# Reading an Interface Through Substitutions: A Nanobody on a Thioesterase-Domain Protein

The target is a thioesterase domain-containing protein from Pseudomonadota; the sequence shown may be one domain of it.

Target sequence: MKADERHLNPLGGVHGGFAATVLDSVTGCAVHSMLEAGVGYGTIDLNIKMCRPIPQNVELLATGNVINLSKNLGISEGKIVDENGKIYAYASATCMIIRK

The binder is a nanobody, numbered sequentially along the chain shown.

Starting design: EVQLVESGGGLVQPGGSLRLSCAASGSISGVDHMAWYRQAPGKGRELVAGILALDVIIYADSVKGRFTISRDNAKNTLYLQMNSLRPEDTAVYYCAFGIRVGGGRLRRPYWGQGTLVTVSS

Predicted complex (target, then binder):
Amino acid sequence: MKADERHLNPLGGVHGGFAATVLDSVTGCAVHSMLEAGVGYGTIDLNIKMCRPIPQNVELLATGNVINLSKNLGISEGKIVDENGKIYAYASATCMIIRK
Amino acid sequence: EVQLVESGGGLVQPGGSLRLSCAASGSISGVDHMAWYRQAPGKGRELVAGILALDVIIYADSVKGRFTISRDNAKNTLYLQMNSLRPEDTAVYYCAFGIRVGGGRLRRPYWGQGTLVTVSS
Repeated sequence: MKADERHLNPLGGVHGGFAATVLDSVTGCAVHSMLEAGVGYGTIDLNIKMCRPIPQNVELLATGNVINLSKNLGISEGKIVDENGKIYAYASATCMIIRK
Repeated sequence: EVQLVESGGGLVQPGGSLRLSCAASGSISGVDHMAWYRQAPGKGRELVAGILALDVIIYADSVKGRFTISRDNAKNTLYLQMNSLRPEDTAVYYCAFGIRVGGGRLRRPYWGQGTLVTVSS
């Protein structure tokens, strides 16, 4: 993943909301990977730690993984790291699963 | 309803290339994300590449630099160009779309049937 000029705040830095959007997506994708067709899922809690500013035009790795999946809840975590394993942001997420 | 159909899988030698396609049909509004997953025998399903919110592209570390995800919005088609294939890339590859419903708070997962990629000499 890479932030570009579209993701800047008024002072020219990468907006904190960019990391949050990426972490929402990767934690959601992790839950998606465990679900069959015909179920719905929605994030009801996303807790984010902003460890380091996200640099512009630098390739970073965004990953997500499921911590626990039950009938109606998916819990996942996500992180944004560089090639050396330095953590830029971390999130935990709770997804509600609606089976209908 | 959304239907996803993958194509482009097959048998290829190590070092070879394949291009996977995923054609989406039906009610294609509210796309949250589009992704390729794979499942090797005896393993869980893993994310290979995705086009996420804000047009952010992600790759699994194991495929970065070798695989390229892209889309054609006019054709509602997702692509995966796979270069420099290795035996460990052998898996069933699944296309996945997450579609927002219920005013945008909820997502529904859609899956294709999968296309087999075998990398063997």

The nanobody sat across a helical stretch of the target (Phe18 to Ser33), neighbouring strand residues (Gly38 to Thr43), and loops carrying Met1, Arg6 and His7. In CDR1, binder His33 hydrogen-bonded to target His32. In CDR2, Leu52, Leu54 and Val56 offered greasy side chains to the helices, while Asp55 formed a salt bridge with target Arg6. In CDR3, Leu106 lay against target Ile98, Arg107 paired with Tyr41 through the backbone, and Pro109 rested on His32, Val39 and Tyr41. Framework residues Tyr37 and Trp111 completed the contact.

Every structure and every outcome below was computed by a model, not measured at the bench. Each candidate was compared with the parent sequence, meaning the best design so far, and replaced it only by scoring higher.

## Arg107Ser

Arg107 sits in CDR3. In the parent sequence its backbone hydrogen-bonded to the backbone of target Tyr41, and its long side chain lay against the same tyrosine. The substitution put a short, polar serine there.

The candidate was predicted to bind more weakly, so the parent stayed. The model did not settle on a reliable placement for Ser107, so its contacts cannot be read. A plausible reason is that serine is too short to replace arginine's cover over Tyr41.

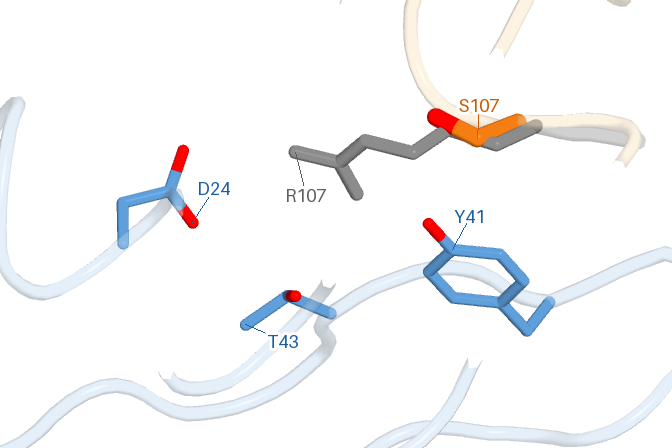
Close-up of Arg107Ser, with the old side chain in gray, the new one in orange, and target residues Asp24, Tyr41 and Thr43 in blue. Throughout, dashed lines are the polar contacts of just the one model drawn; a bond that most other predictions lack is treated as absent in the text.

## Pro109Arg

Pro109, also in CDR3, packed against target His32, Val39 and Tyr41. Here it became arginine, much longer and positively charged.

By the score this candidate was far inferior, and the parent was kept. No trustworthy pose emerged for Arg109. The likely problem is bulk and charge at a position that had held a compact, uncharged residue.

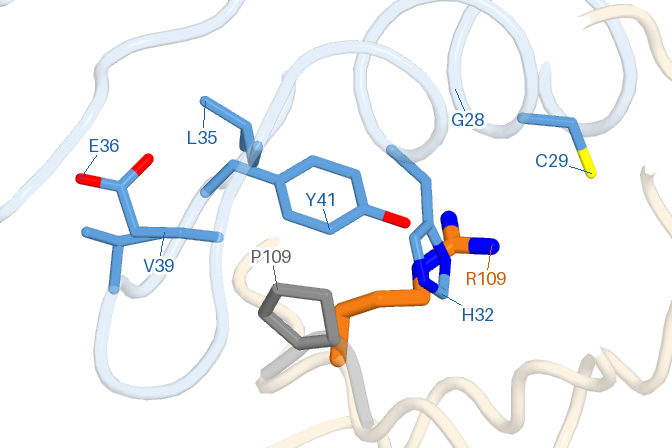
Close-up of Pro109Arg, the variant laid onto the earlier design's pose, with target residues His32, Val39 and Tyr41 among those drawn.

## Tyr59Gly/Arg105Thr/Arg107Met

Three substitutions came together. Tyr59 in CDR2 only grazed target Leu61, and Arg105 in CDR3 made slight contact with Gly42. Arg107 held Tyr41 as before.

The predicted effect was negative, and the parent sequence did not change. Met107 kept both the backbone pairing and the packing on Tyr41. Thr105 brushed Tyr41, Gly42 and Thr43, while Gly59 had no lasting contact. Elsewhere, binder Tyr37 lost its hydrogen bond to the backbone of target Cys29. That loss may have contributed, but the three changes cannot be separated.

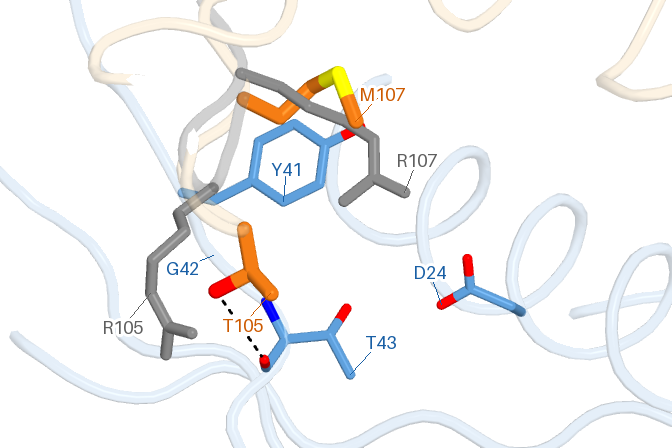
Close-up of Arg107Met and Arg105Thr, with target residues Asp24, Tyr41, Gly42 and Thr43.

## Asp55Phe

Asp55 in CDR2 made a salt bridge with target Arg6. Phenylalanine is aromatic and carries no charge.

This was a much poorer predicted binder than the parent, which was retained. The position of Phe55 was not predicted with confidence. The simplest inference is that losing the negative charge left Arg6 without its partner.

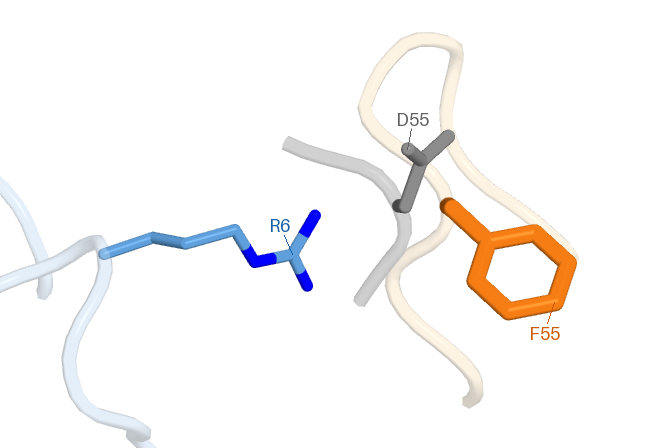
Close-up of Asp55Phe, the variant laid onto the earlier design's pose, with target residue Arg6.

## Pro109Ala

This candidate returned to Pro109, which still packed on target His32, Val39 and Tyr41. Alanine is smaller and lacks proline's ring.

The candidate scored far above the parent and became the new parent sequence. Ala109 still touched His32, and its backbone now hydrogen-bonded with the backbones of target Gly38 and Val39. Next door, the Arg108 side chain gained a hydrogen bond to the Gly38 backbone and packed on that glycine. Proline restricts the backbone and limits its hydrogen bonding, so removing it probably let this stretch pair with the target strand.

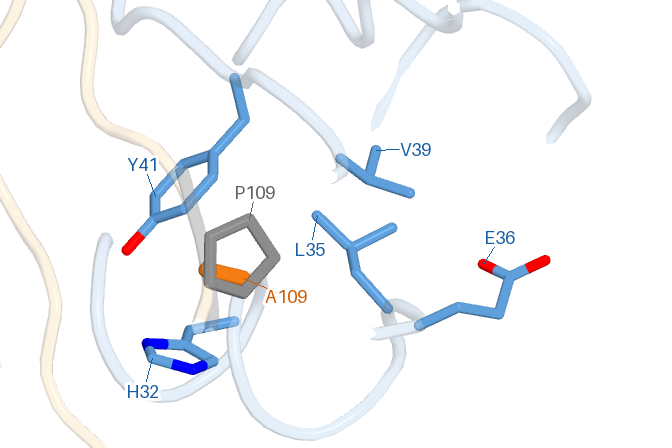
Close-up of Pro109Ala, with target residues His32, Val39 and Tyr41 among those drawn.

## Asp55Trp/Ile58Gln

Both positions are in CDR2. Asp55 held the salt bridge with target Arg6, and Ile58 made light contact with Met1, Val26 and Ala62.

The pair was predicted to bind more weakly, leaving the parent in place. Gln58 hydrogen-bonded to the backbone of Ala62 and packed on it, but Trp55 merely skimmed Arg6 and His7. Binder Leu106 gained packing on Gly40, while Tyr37 lost its bond to Cys29, Leu52 its packing on Ser25, and Val56 its packing on Val22. The lost charge pair is a likely contributor, though the result belongs to both substitutions.

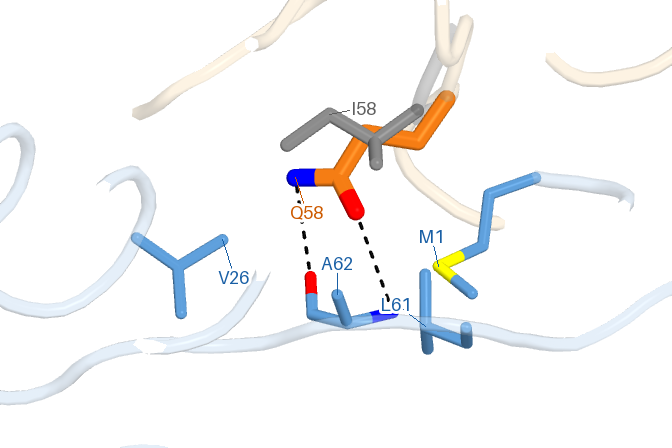
Close-up of Ile58Gln, with target residues Met1, Val26, Leu61 and Ala62.

## Leu52Asp

Leu52 in CDR2 packed against target Ser25 on the helix. Aspartate is shorter and negatively charged.

The predicted effect was strongly negative, and the parent was unchanged. Asp52 did hydrogen-bond to Ser25, and binder His33 gained a bond to Tyr41, but Val56 no longer packed on Phe18. The new bonds evidently did not compensate in the prediction, perhaps because a charge is costly to bury where a greasy side chain had been.

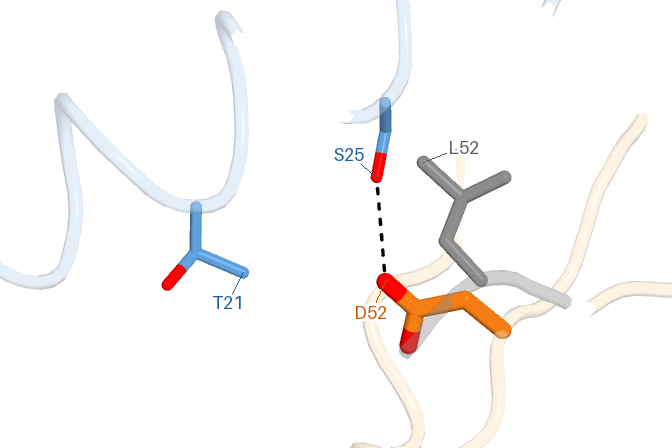
Close-up of Leu52Asp, the old binder laid onto the new pose, with target residues Thr21 and Ser25.

## Leu52Phe/Asp55His/Arg107His

Leu52 packed on target Ser25, and Asp55 paired with Arg6. In the current parent, Arg107 formed a salt bridge with target Asp24 besides its backbone and packing contacts with Tyr41.

This combination was much inferior by the score, so the parent carried on. Phe52 reached both Ser25 and Cys29, and His107 kept its two contacts with Tyr41. Both salt bridges disappeared, however: His55 made only slight contact with Arg6, and His107 no longer paired with Asp24. Binder His33 also stopped packing on Cys29. Loss of the two charge pairs may explain much of the drop, but no single substitution can be blamed.

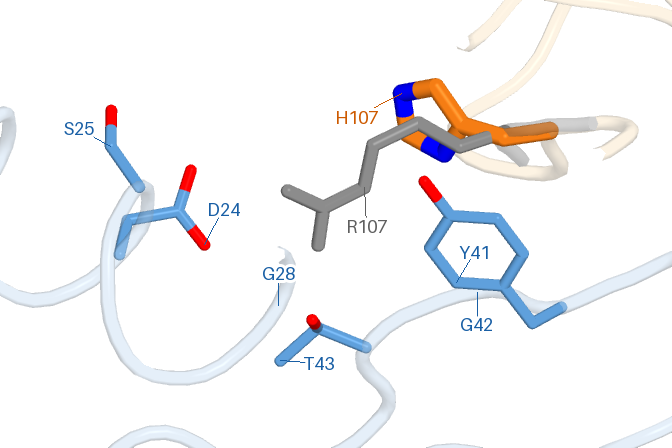
Close-up of Arg107His, with target residues Asp24 and Tyr41 among those drawn.

## Ile58Ala/Phe97Tyr/Arg105Gly

All three residues had marginal contacts: Ile58 with target Met1, Val26 and Ala62, Phe97 with His32, and Arg105 with Gly42 and Thr43.

The candidate scored far below the parent and was set aside. Ala58 lost lasting contact with the target, Tyr97 still just brushed His32, and Gly105 lightly touched Tyr41, Gly42 and Thr43. These small differences do not account for so large a predicted loss, nor do they show which substitution caused it.

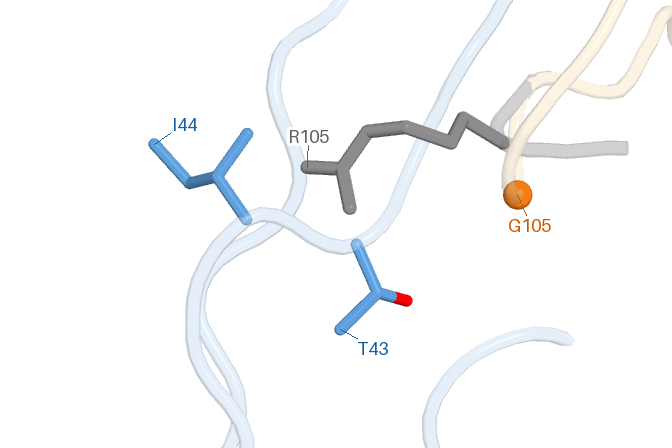
Close-up of Arg105Gly, with target residues Thr43 and Ile44.

## Ala53Tyr/Arg107Trp/Arg108Phe

Ala53 in CDR2 lightly touched target Thr21 and Ser25. Arg107 bridged to Asp24 and held Tyr41, while the Arg108 side chain hydrogen-bonded to the Gly38 backbone. Three aromatic residues replaced them.

The prediction was for far weaker binding, and the parent remained. None of the three new residues had a dependable modelled position. Removing two positive charges while adding aromatic bulk is a reasonable suspect, but the effects are tangled together.

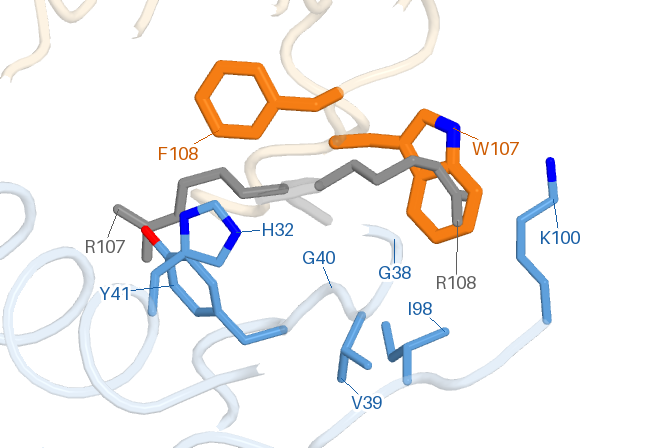
Close-up of Arg107Trp and Arg108Phe, with target residues Gly38, Val39 and Tyr41 among those drawn.

## Gly98Gln/Leu106Phe

In CDR3, Gly98 made slight contact with target His32, and Leu106 packed on Ile98.

Despite appearances in the contacts, this was a far poorer predicted binder, and the parent held its place. Gln98 packed on and hydrogen-bonded to both His32 and Tyr41, while Phe106 spread over Tyr41, Gly42, Met96 and Ile98. Binder His33 gained packing on Ser25 but lost its bond to His32. Arg108 lost its bond to Gly38, and Ala109 its backbone bond to Val39. The added bulk may have disturbed this established pairing, though either substitution could be responsible.

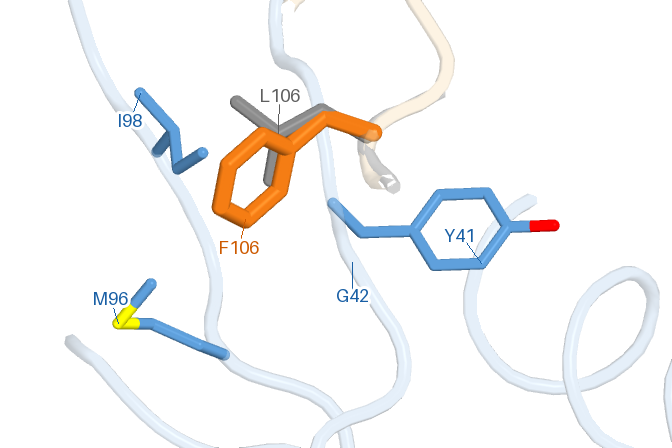
Close-up of Leu106Phe, with target residues Tyr41, Gly42, Met96 and Ile98.

## Phe97Tyr

This substitution, seen earlier in a group, was now tried alone. Phe97 in CDR3 made only passing contact with target His32.

The score was about the same as the parent's, and the parent was kept. Tyr97 made the same slight contact with His32. The two side chains are both aromatic and similar in size, which fits the flat result. It also suggests that Phe97Tyr was not the main source of loss in the earlier group.

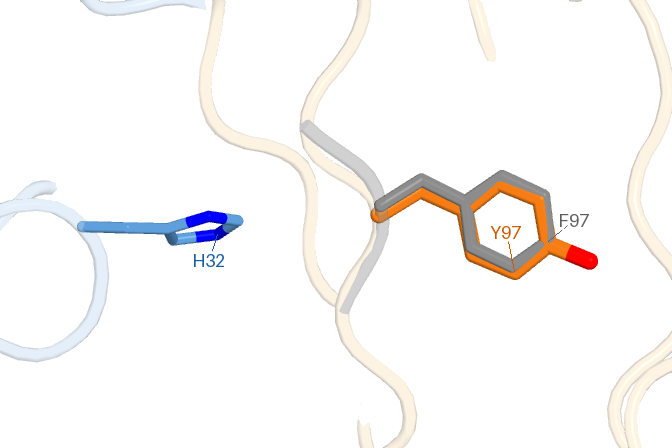
Close-up of Phe97Tyr, with target residue His32.

## Asp55Trp/Arg108Ile

Asp55 held its salt bridge with target Arg6, and the Arg108 side chain both packed on Gly38 and hydrogen-bonded to its backbone. Both substitutions replaced a charged residue with an uncharged one.

The candidate was predicted to bind much more weakly, so nothing was carried forward. Trp55 packed on Phe18, and Ile108 kept its packing on Gly38 without the hydrogen bond. The whole pose shifted: binder Leu54 lost Thr21, Val56 lost Phe18, and Lys64 lost Glu59. Losing both polar anchors probably hurt, but their shares are unknown.

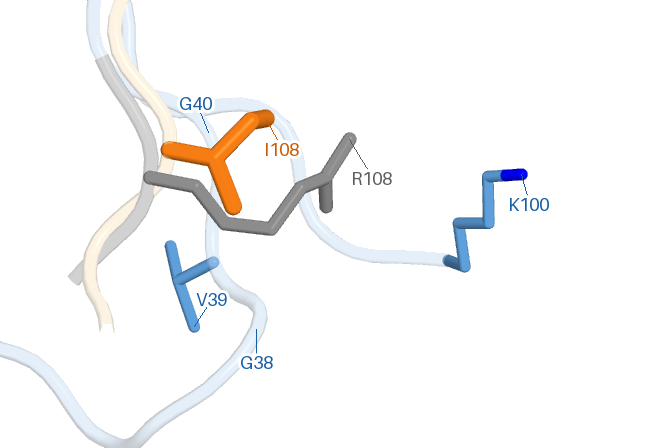
Close-up of Arg108Ile, with target residues Gly38, Val39, Gly40 and Lys100.

## Phe97Arg/Arg107Lys

Phe97 grazed target His32. Arg107 bridged to Asp24 and held Tyr41. Lysine would preserve the positive charge at 107.

The predicted effect was negative, and the parent stood. Arg97 still only grazed His32. Lys107 kept its backbone bond and packing on Tyr41 but not the salt bridge with Asp24. Binder Asp61 gained packing on target Leu61, and Ala109 on Tyr41. The missing charge pair may matter more than these gains, though Phe97Arg could also have contributed.

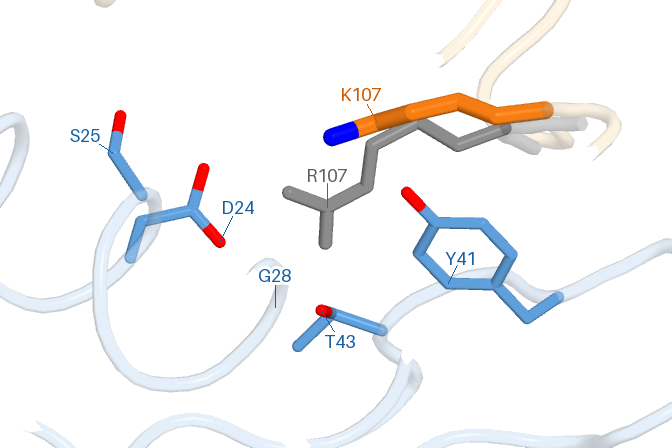
Close-up of Arg107Lys, with target residues Asp24 and Tyr41 among those drawn.

## His33Arg/Leu52Ile

His33 in CDR1 packed on target Cys29 and His32 and hydrogen-bonded to His32. Leu52 in CDR2 packed on Ser25.

The pair was superior by the score and became the parent sequence. The Arg33 side chain formed a salt bridge with Asp24, hydrogen-bonded to that residue's backbone and to Tyr41, and packed on Cys29. Ile52 covered Val22 as well as Ser25. Arg107 gave up its own bridge to Asp24, and Lys64 its packing on Glu59. Arginine's positive charge suits Asp24, a likely part of the gain, but Leu52Ile was not tested separately.

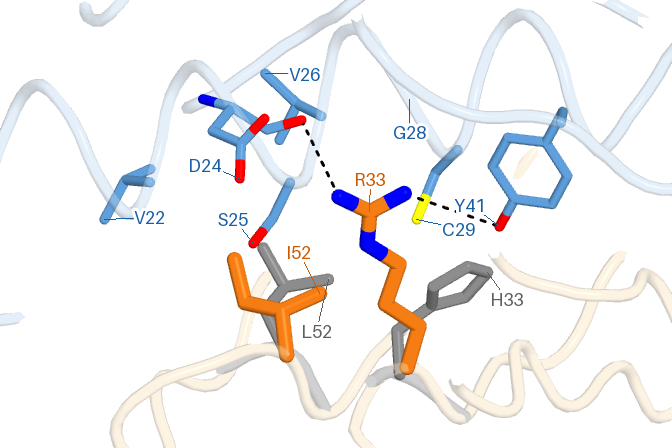
Close-up of His33Arg and Leu52Ile, with target residues Val22, Asp24, Ser25, Cys29 and Tyr41 among those drawn.

## Gly98Ala/Leu106Ile/Tyr110His

These three positions are in CDR3. Gly98 lightly touched target His32 and Tyr41, Leu106 packed on Gly40, Tyr41 and Ile98, and Tyr110 brushed His32.

The candidate was a better predicted binder and took over as parent. Yet its contacts changed little: Ala98 and His110 kept the same light touches, while Ile106 held Tyr41 and Ile98 but lost Gly40. Arg33 no longer packed on Cys29. The contacts do not explain the improvement, and the three substitutions share the credit.

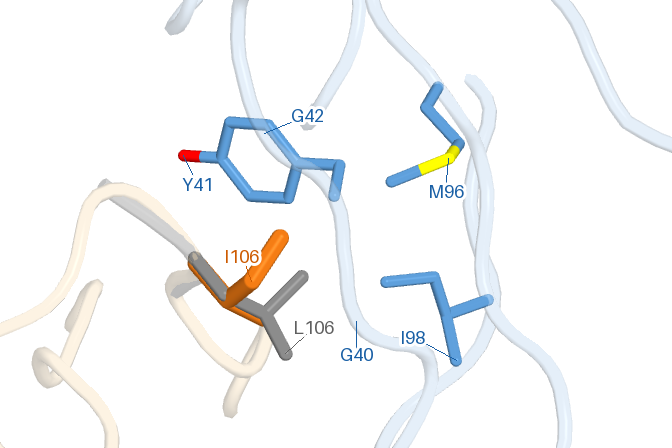
Close-up of Leu106Ile, with target residues Gly40, Tyr41 and Ile98 among those drawn.

## Ile58Leu

Ile58 in CDR2 lightly touched target Met1, Val26 and Ala62. Leucine is equally greasy and has the same number of atoms, but branches differently.

The candidate scored below the parent, which was retained. Leu58 packed more firmly on Met1, but its light contacts with Val26 and Ala62 were gone. That narrower reach may be the reason, though the contacts involved are small.

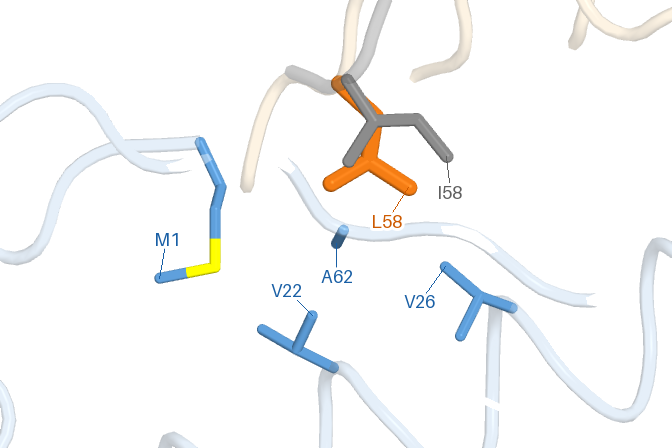
Close-up of Ile58Leu, with target residues Met1, Val22, Val26 and Ala62.

## Arg33Lys/Ala109Val

Arg33 bridged to target Asp24, bonded to its backbone and to Tyr41, and packed on Ser25. Ala109 packed on His32 and paired through its backbone with Gly38 and Val39.

This pair was far inferior by the score, and the parent was kept. Lys33 lost Asp24 altogether, turning to Cys29, His32 and Tyr41. Val109 kept the backbone pairing and packed on more residues: His32, Leu35, Val39 and Tyr41. Binder Val56 lost Val22. Losing the Asp24 salt bridge is a likely cost, but added bulk at 109 cannot be excluded.

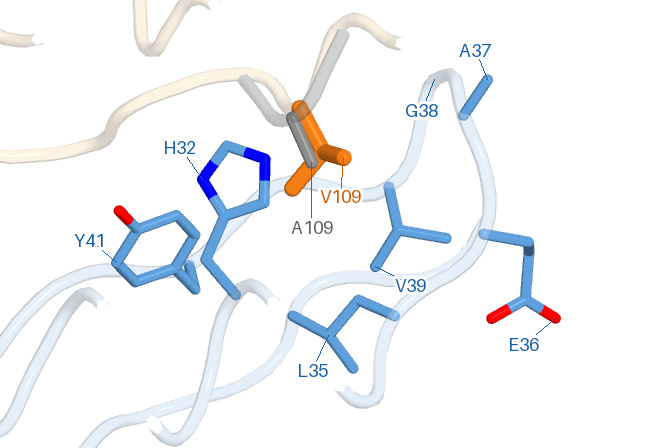
Close-up of Ala109Val, with target residues His32, Leu35, Val39 and Tyr41 among those drawn.

## The best design and what this target wants

The best design overall was the parent sequence from Gly98Ala/Leu106Ile/Tyr110His, which also carried Pro109Ala and His33Arg/Leu52Ile. It scored far above the starting design, and its interface was modelled with confidence.

Final design: EVQLVESGGGLVQPGGSLRLSCAASGSISGVDRMAWYRQAPGKGRELVAGIIALDVIIYADSVKGRFTISRDNAKNTLYLQMNSLRPEDTAVYYCAFAIRVGGGRIRRAHWGQGTLVTVSS

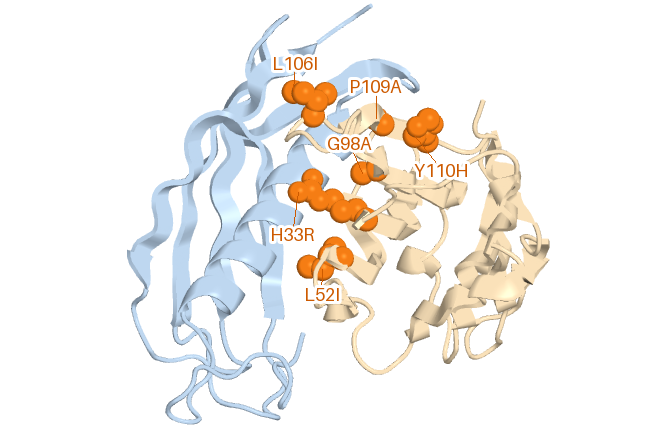
The whole final complex, with the target in pale blue, the binder in pale orange, and the side chains that differ from the start as orange spheres.

The predictions favor a small residue at 109, beside the target strand at Gly38 and Val39. Alanine in place of proline gave a large gain on its own, while arginine failed badly. Valine also fared badly, but only alongside Arg33Lys.

They also favor matched charges. Asp55 faces target Arg6, and every replacement tried there scored lower, although only phenylalanine was tested alone. Arginine at 33 meets target Asp24; it arrived with Leu52Ile, and lysine was tested only with Ala109Val, so its exact worth is uncertain. Arg107 is best left alone: serine by itself was worse, and the other replacements lost in groups. Arg108 looks useful for its bond to the Gly38 backbone, but it was never changed alone.

On the helix side, position 52 appears to want a greasy side chain of moderate size. Aspartate was clearly unfavorable, phenylalanine lost within a group, and isoleucine was part of a gain. Ile58 is also best kept, since even leucine scored lower. At 106, leucine and isoleucine both appeared in successful parents, while phenylalanine lost alongside Gly98Gln. Position 97 tolerated tyrosine in place of phenylalanine.

What to avoid, on these predictions, is uncharged bulk at 55, a charge at 52, or a large side chain at 109. More contacts were not a reliable guide: several candidates gained packing or hydrogen bonds and still scored lower. Preserving the charge pairs and the backbone pairing along the target strand looks like the safer starting point.